Designing a minibinder for monothiol glutaredoxin-5

The target is mitochondrial monothiol glutaredoxin-5 from Basidiomycota.

Target sequence: MTFFTFGKSLRPSIHSISLGLQQRYLSDSARTKIASAIAARPVVVFMKGTPSFPQCGFSRAVVQLLDLHSVSPAKLQTYNCLEDQELREGIKEFSDWPTIPQVYVDGEFMGGCDTMMEMHKSGELERLVVDKKLAEPQSSPSAA

Starting binder sequence: MSRAYEYFLRKRDEMSEDDLVDVVDVLLRKARRAAGDPELYARYLEYIFQVLEYIKRQRRRRRRRGGRRRR

In silico complex, binder last:
Amino acid sequence: MTFFTFGKSLRPSIHSISLGLQQRYLSDSARTKIASAIAARPVVVFMKGTPSFPQCGFSRAVVQLLDLHSVSPAKLQTYNCLEDQELREGIKEFSDWPTIPQVYVDGEFMGGCDTMMEMHKSGELERLVVDKKLAEPQSSPSAA
Amino acid sequence: MSRAYEYFLRKRDEMSEDDLVDVVDVLLRKARRAAGDPELYARYLEYIFQVLEYIKRQRRRRRRRGGRRRR
């Protein structure tokens, strides 16, 4: 496996792309397993690390936002992509999204860290949590 | 449209070359899966070429400015 670039040109042919980087794409069975994982809980997060020990700042920010909005731990499932390289690459292809973390709600892709922060700032995340009844039964310290 | 390509369009100024390559890798996988759909295949190839052209542009900028290494 090599990267061959001629310093004056970055316009590879289709054959160059195929030869320079051989990539497996996600099998139908792997897609089915990912779809099942996404549907298993109301909120599913593919992250680096765990909610108790996030291993990147973006993953930490997402789980902190969910905690800020009082999303119930019983309704949250996380997957640690650092433990499963096939999942890490497969979820990017499945979602058509190049980064980790990734958030799904009721089987729908919401986005990554920056999207979740935008939804937080706009009030859309608070509205989603209320509409989908994702919060703990107890009142949260702050919802605004 | 492709979520990976939309992400690139929105965030490219903040992306390292490794981040940009990650976008290309996703788009390549999508293109290979779309081999039976000529219109979709061509669309993903166009996205790939746009990201690669941006990488080329950023490499020229780095050479002119003495280059800044990714940390």
């Amino acid at each position: 496996m090599t990267f061959f670039t001629f310093g004056k040109s970055l316009r590879p042919s289709i054959h160059s792309i195929s030869l320079g980087l051989q990539q497996r794409y996600l099998s139908d069975s792997a897609r089915t397993k990912i779809a099942s994982a996404i549907a298993a809980r109301p909120v599913v997060v593919f992250m680096k690390g765990t909610p108790s020990f996030p291993q990147c700042g973006f993953s930490r920010a997402v789980v902190q936002l969910l905690d800020l909005h009082s999303v119930s731990p019983a309704k949250l499932q996380t997957y640690n992509c650092l433990e499963d390289q096939e999942l890490r690459e497969g979820i990017k292809e499945f979602s058509d999204w190049p980064t980790i973390p990734q958030v799904y709600v009721d089987g729908e892709f919401m986005g990554g860290c920056d999207t979740m922060m935008e939804m937080h700032k706009s009030g859309e995340l608070e509205r989603l949590v209320v509409d989908k009844k994702l919060a703990e039964p107890q009142s949260s310290p702050s919802a605004a | 449209m492709s979520r990976a390509y939309e992400y690139f369009l929105r965030k490219r100024d903040e992306m390292s070359e490794d981040d940009l390559v990650d976008v290309v890798d996703v788009l390549l996988r999508k293109a290979r899966r779309a081999a039976g759909d000529p219109e979709l295949y061509a669309r993903y190839l166009e996205y790939i070429f746009q990201v690669l052209e941006y990488i080329k542009r950023q490499r020229r900028r780095r050479r002119r400015r003495g280059g800044r290494r990714r940390r």

All structures and effects described here are computed, with none measured by experiment.

What's the binding verdict on F to E at position 49 with K to E at position 56? Favorable: stronger predicted binding, making this candidate the current lead. On the binder's third helix, F49 only grazes target P12 and I17, and K56 rests against target L10. E49 holds no lasting contact and E56 just brushes P12. Lowering the binder's considerable positive charge may help, but the contacts don't explain the gain.

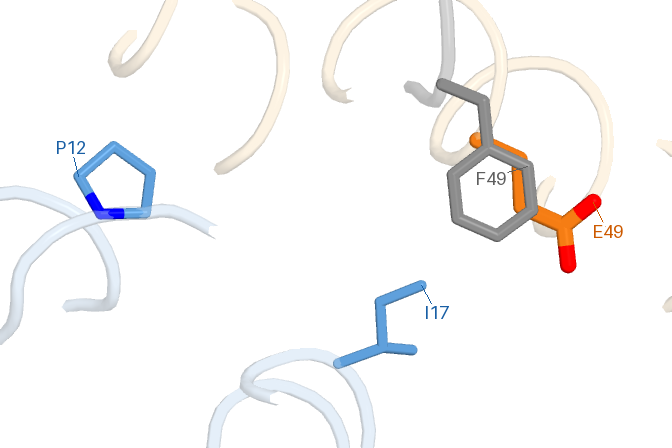
F to E at position 49 near target P12 and I17, with the old side chain gray, the new one orange and target residues blue. The close-ups each come from a single predicted structure, whose polar contacts are dashed; the text follows the consensus of the predictions, so the two can differ.

Does A to V at position 4, with Y to K at position 41, weaken binding? Yes, sharply in the prediction, and the binder cannot be placed reliably. A4, on the first helix, hydrogen-bonds to target D96 through its backbone, while Y41, on the third, skims target L21. Branched valine may crowd that close approach, though either substitution could be responsible.

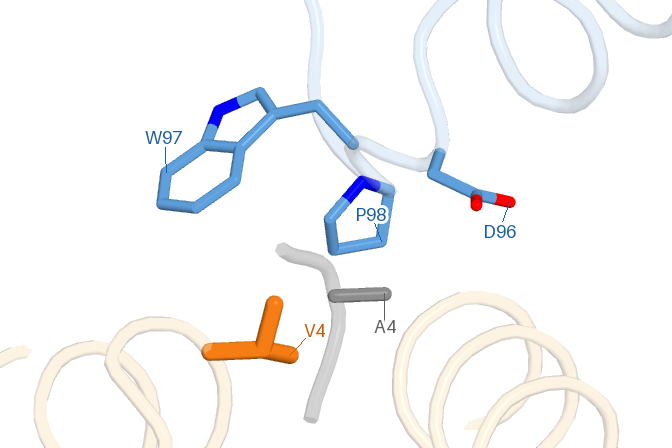
A to V at position 4, with target D96, W97 and P98.

In what direction, if any, would V to I at position 26 and Y to A at position 41 move binding? Downward, as modelled. On the second helix, I26 keeps valine's contacts with target K92, D96 and P98 and adds W97, while A41 loses the light touch on target L21. The binder shifts, gaining a salt bridge from its D22 to target K92 but losing contacts made by its K30, R32 and R33. Neither substitution can be blamed alone.

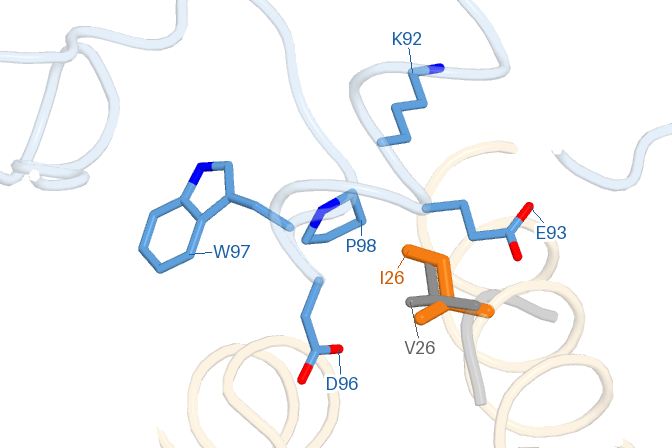
V to I at position 26, with target K92, D96, W97 and P98.

Is the variant with Y to R at position 44 predicted to be the better binder? No, it is predicted to be far worse, with no dependable placement. Y44 has only glancing contact with target D96, too little to explain the loss. Its ring may instead support the binder's own helical packing, a job charged arginine does poorly.

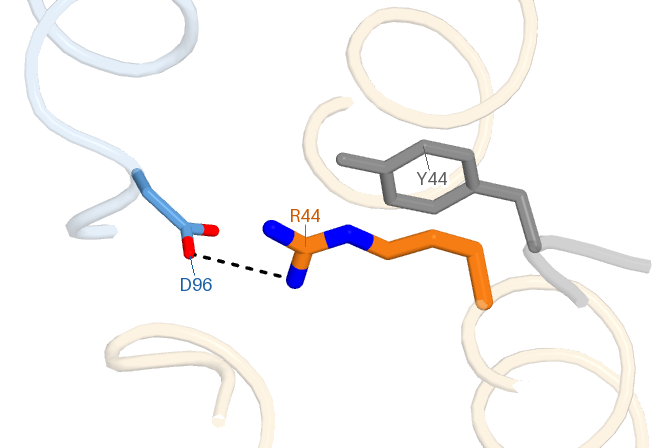
Y to R at position 44, with target D96.

Is binding impaired by E to Q at position 46 with E to K at position 56? Yes, the prediction has it impaired. Position 46 makes no persistent target contact either way. The restored K56 lies against target S9 and L10, where E56 merely brushed P12, so added contact need not help. Both substitutions make the binder more positive, a possible cause.

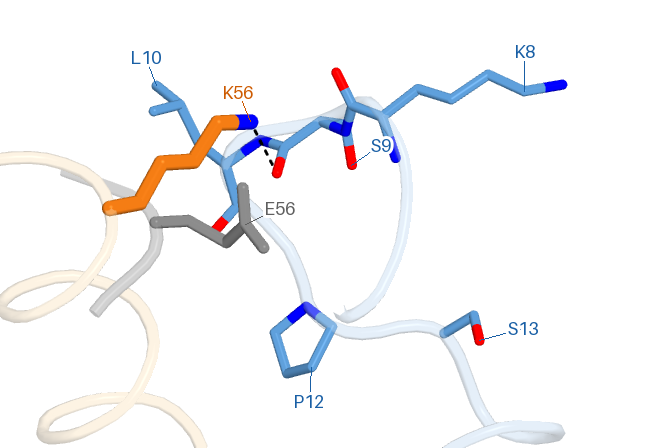
E to K at position 56, with target S9, L10 and P12.

Does binding rise after D to E at position 22 and A to K at position 31? No, it is computed to fall. Binder D22 lightly touches target K92 and P98. The longer E22 presses against both and forms a salt bridge with K92, but also nears the like-charged target E89. K31 loses alanine's faint contact with target L21, and the binder moves, breaking the hydrogen bond from its R32 to target Q23. These costs may outweigh the new bridge.

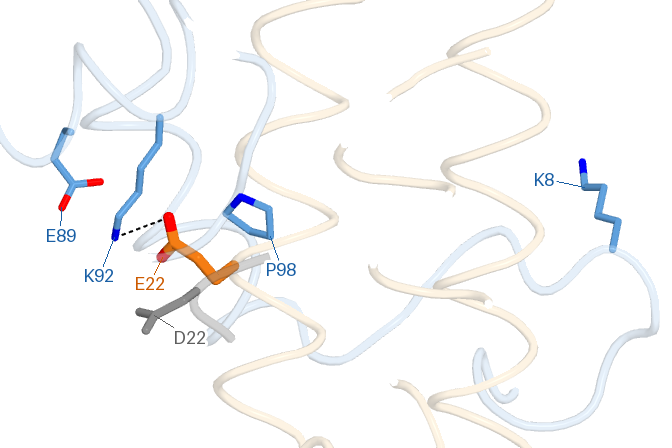
D to E at position 22, with target E89, K92 and P98.

What's the verdict on D to W at position 25? Unfavorable: weaker predicted binding. Binder D25, on the second helix, sits near the like-charged target E89, whereas W25 lies against target G20 and Q23. Removing a repulsion and adding contact looks helpful, so the contacts leave this result unexplained. A large aromatic ring may suit this rather polar spot poorly.

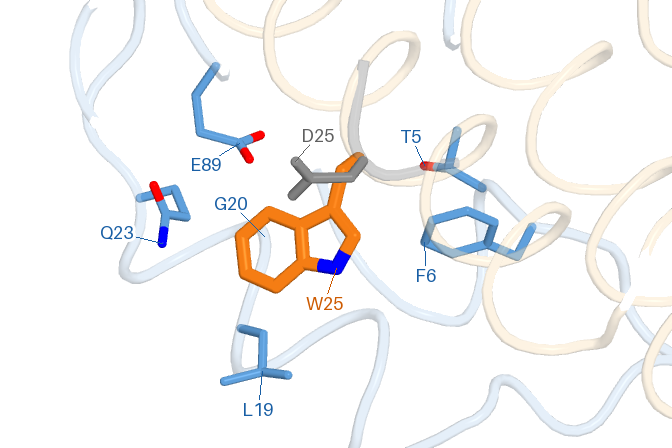
D to W at position 25, with target G20, Q23 and E89.

Does V to Y at position 26 weaken binding? Yes, it is expected to. Y26 hydrogen-bonds to target D96 and reaches W97, but gives up valine's contact with K92. The binder repositions, and its S2 and R3 lose hydrogen bonds to target D96 and S95. Tyrosine seems too large to fit without disturbing the first helix's grip.

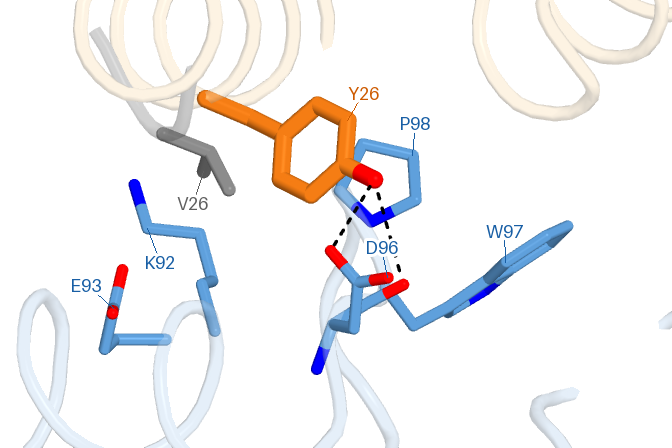
V to Y at position 26, with target K92, D96, W97 and P98.

Which way would D to G at position 22 and R to Y at position 33 move binding? Steeply downward in the model, leaving the binder's placement uncertain. Binder D22 only skims target K92 and P98, but R33 lies against target Y25, hydrogen-bonds to the L26 backbone and pairs with D28, despite the nearby positive R31. Tyrosine cannot form that salt bridge, and glycine may loosen the helix; either could matter.

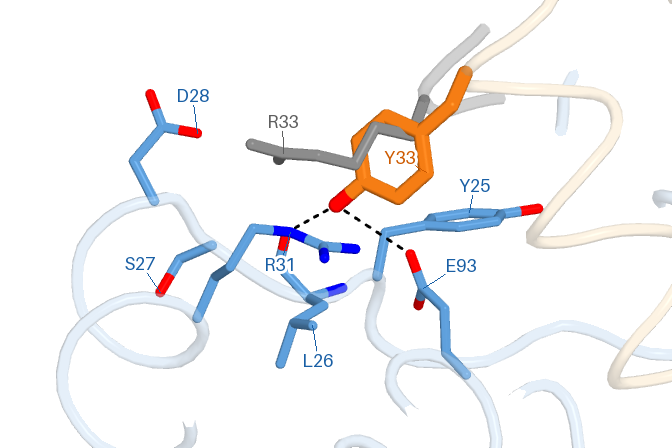
R to Y at position 33, with target Y25, L26, D28 and R31.

Is the candidate with K to Y at position 11 and K to Q at position 30 predicted to bind better? No, far worse, and no trustworthy arrangement emerges. Binder K11 forms a salt bridge with target D114, while K30 touches target E93 and D96 and hydrogen-bonds to the E93 backbone. Both substitutions remove positive charges facing acids, a plausible cause of the loss.

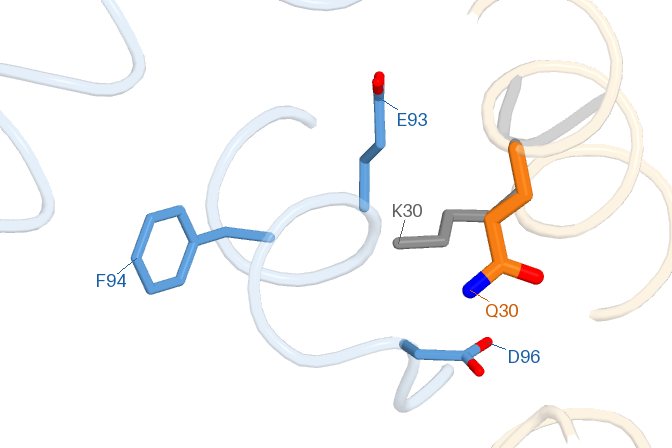
K to Q at position 30, with the variant laid onto the earlier design's pose near target E93 and D96.

Is binding impaired by D to G at position 25 with R to V at position 32? Yes, severely, according to the prediction, which finds no convincing placement. Binder R32 hydrogen-bonds to the backbone of target G20, Q23 and R24 and lies along L21 and Y25. Short, nonpolar valine cannot reproduce this. G25 removes a charge clash with target E89 but may destabilize the helix, so the cause stays open.

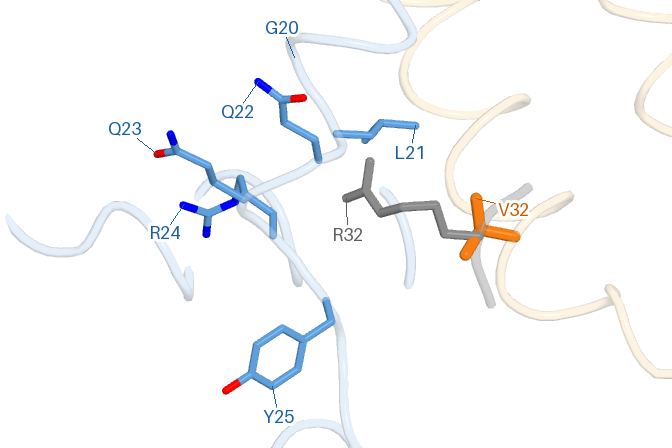
R to V at position 32, with target G20, L21, Q23, R24 and Y25.

Does binding rise after V to I at position 26 and R to A at position 29? Yes, it is predicted to rise, and this candidate becomes the current lead. I26 again adds contact with target W97. A29 still touches target E93 but gives up arginine's salt bridge to it. As the binder shifts, its D22 pairs with target K92, and its K30 leaves E93 for a salt bridge with D96. Isoleucine also appeared in a weaker candidate, so the benefit may depend on the combination, perhaps because alanine lets the helix resettle.

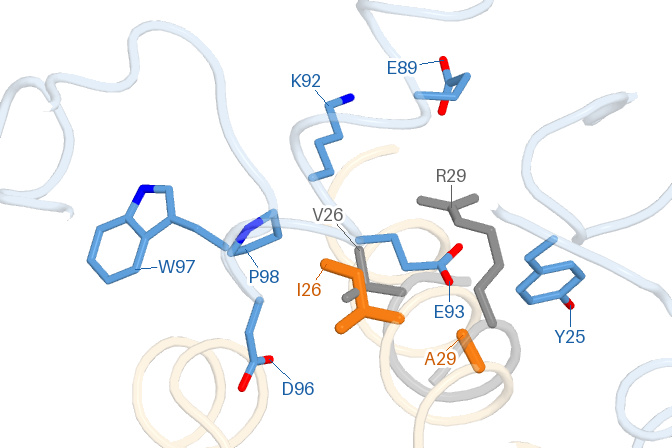
V to I at position 26 and R to A at position 29, with target K92, E93, D96, W97 and P98.

What's the verdict on K to R at position 11 with D to S at position 18? Indifferent: no real predicted change, so neither is kept. R11 turns lysine's now faint contact with target D114 into a salt bridge, while position 18 stays clear of the target. An exposed charge pair may add little because water competes for both partners.

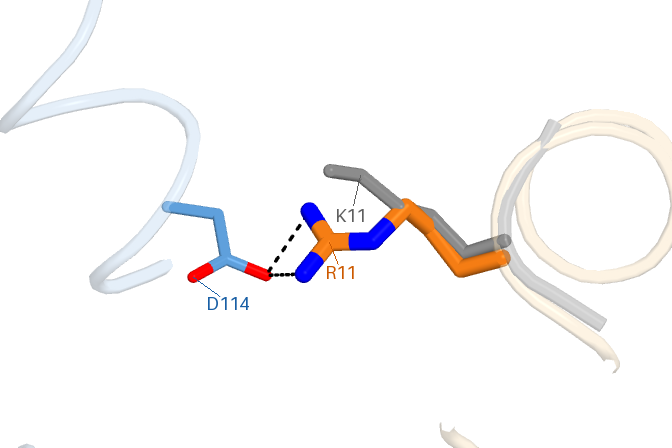
K to R at position 11, with target D114.

Does R to V at position 59 weaken binding? Yes, the modelled drop is large. On the third helix, R59 just grazes target P12, and V59 makes no lasting contact. The binder shifts, forming new salt bridges elsewhere while its Y7 loses target T99. These changes don't readily explain so large a drop, though valine is a poorer helix former than arginine.

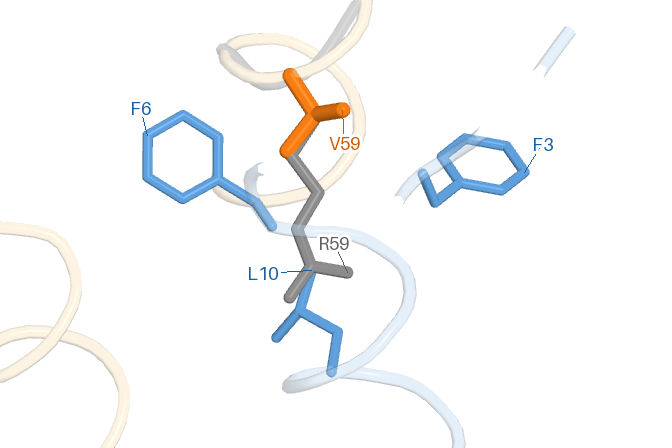
R to V at position 59, with the old binder laid onto the new pose near target F3, F6 and L10.

In what direction would M to E at position 15 and E to R at position 53 move binding? Far downward, by prediction. Binder M15, in the loop after the first helix, brushes target P98, and E15 loses that touch. Position 53 has no stable target contact either way. The binder moves and its L28 leaves target G20. With so little direct contact involved, an effect on the binder's fold or charge distribution is possible.

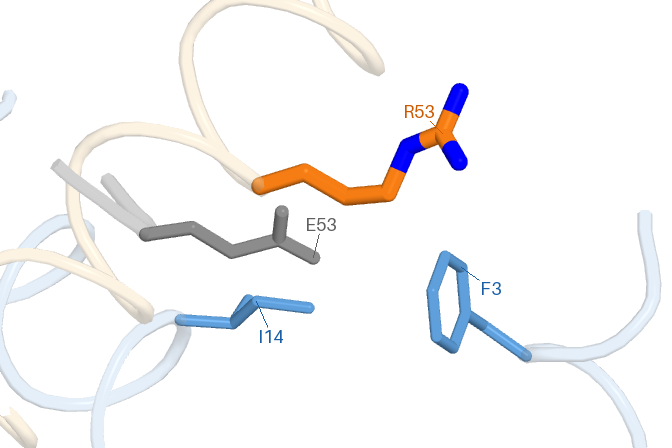
E to R at position 53, with target F3 and I14.

Is the variant with L to V at position 28 and A to P at position 31 predicted to be the better binder? No, it is predicted to be much worse. Binder L28 nestles against target F3, G20 and L21; in a shifted arrangement, V28 touches I17 and L21. P31 loses alanine's slight contact with L21. Proline lacks the backbone hydrogen a helix needs and may distort this one, though valine's shorter reach could also contribute.

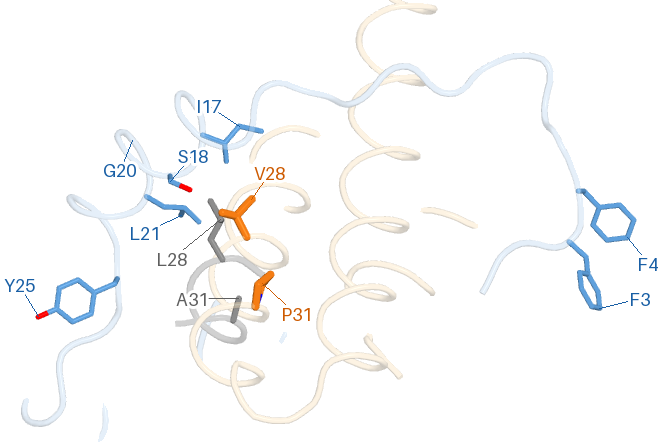
L to V at position 28 and A to P at position 31, with target F3, I17, G20 and L21.

Is binding impaired by D to R at position 25? Not at all; it is predicted to be enhanced, and this candidate becomes the current lead. Where binder D25 only grazed target F3, R25 lies against target L21 and Q23 and hydrogen-bonds to Q23 through its backbone. The binder adjusts, moving its L28 from target G20 and L21 to Q23. Flexible arginine, with its polar tip, may suit this site better than rigid tryptophan, although that was tried on an earlier lead.

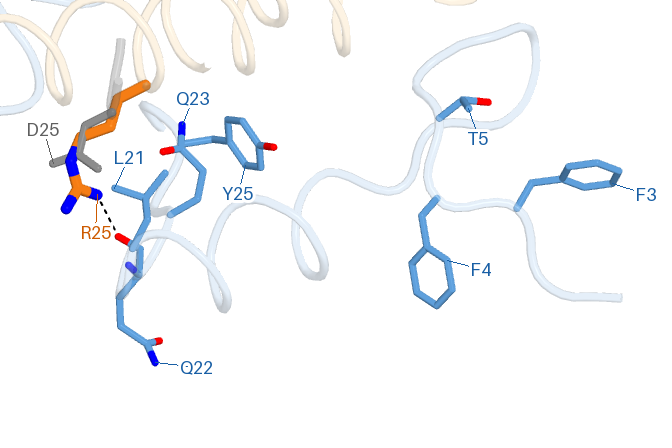
D to R at position 25, with target F3, L21 and Q23.

Which design comes out best overall? The one carrying R25, I26, A29, E49 and E56, which has a confidently modelled interface and is predicted to bind far better than the start.

Final sequence: MSRAYEYFLRKRDEMSEDDLVDVVRILLAKARRAAGDPELYARYLEYIEQVLEYIERQRRRRRRRGGRRRR

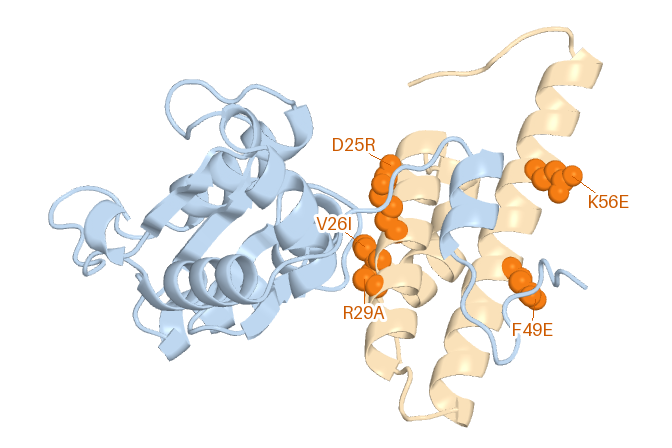
The final complex, with the target pale blue, the binder pale orange and side chains that differ from the start as orange spheres.

What does this target want from a binder? The predictions favor a close grip on target D96, W97 and P98. Binder S2, R3 and a small A4 supply hydrogen bonds around D96, while Y7, V23 and I26 provide nonpolar contact with W97 or P98. Position 26 suits a medium aliphatic side chain, with isoleucine favored alongside a small A29. Complementary charges surround this patch: binder K11 faces target D114, D22 faces K92, and K30 faces D96. Along target L21 to Y25, the predictions favor arginine at binder position 25 and keeping L28 and R32. They also favor retaining R33, Y44 and R59, and acids at 49 and 56, though the final contacts explain these less well.

The predictions argue against tryptophan at 25 and tyrosine at 26 and, on evidence from paired substitutions only, against glycine or proline within the second helix and added positive charge on the third. Extra contacts alone are no guarantee of stronger predicted binding, especially when they displace existing ones.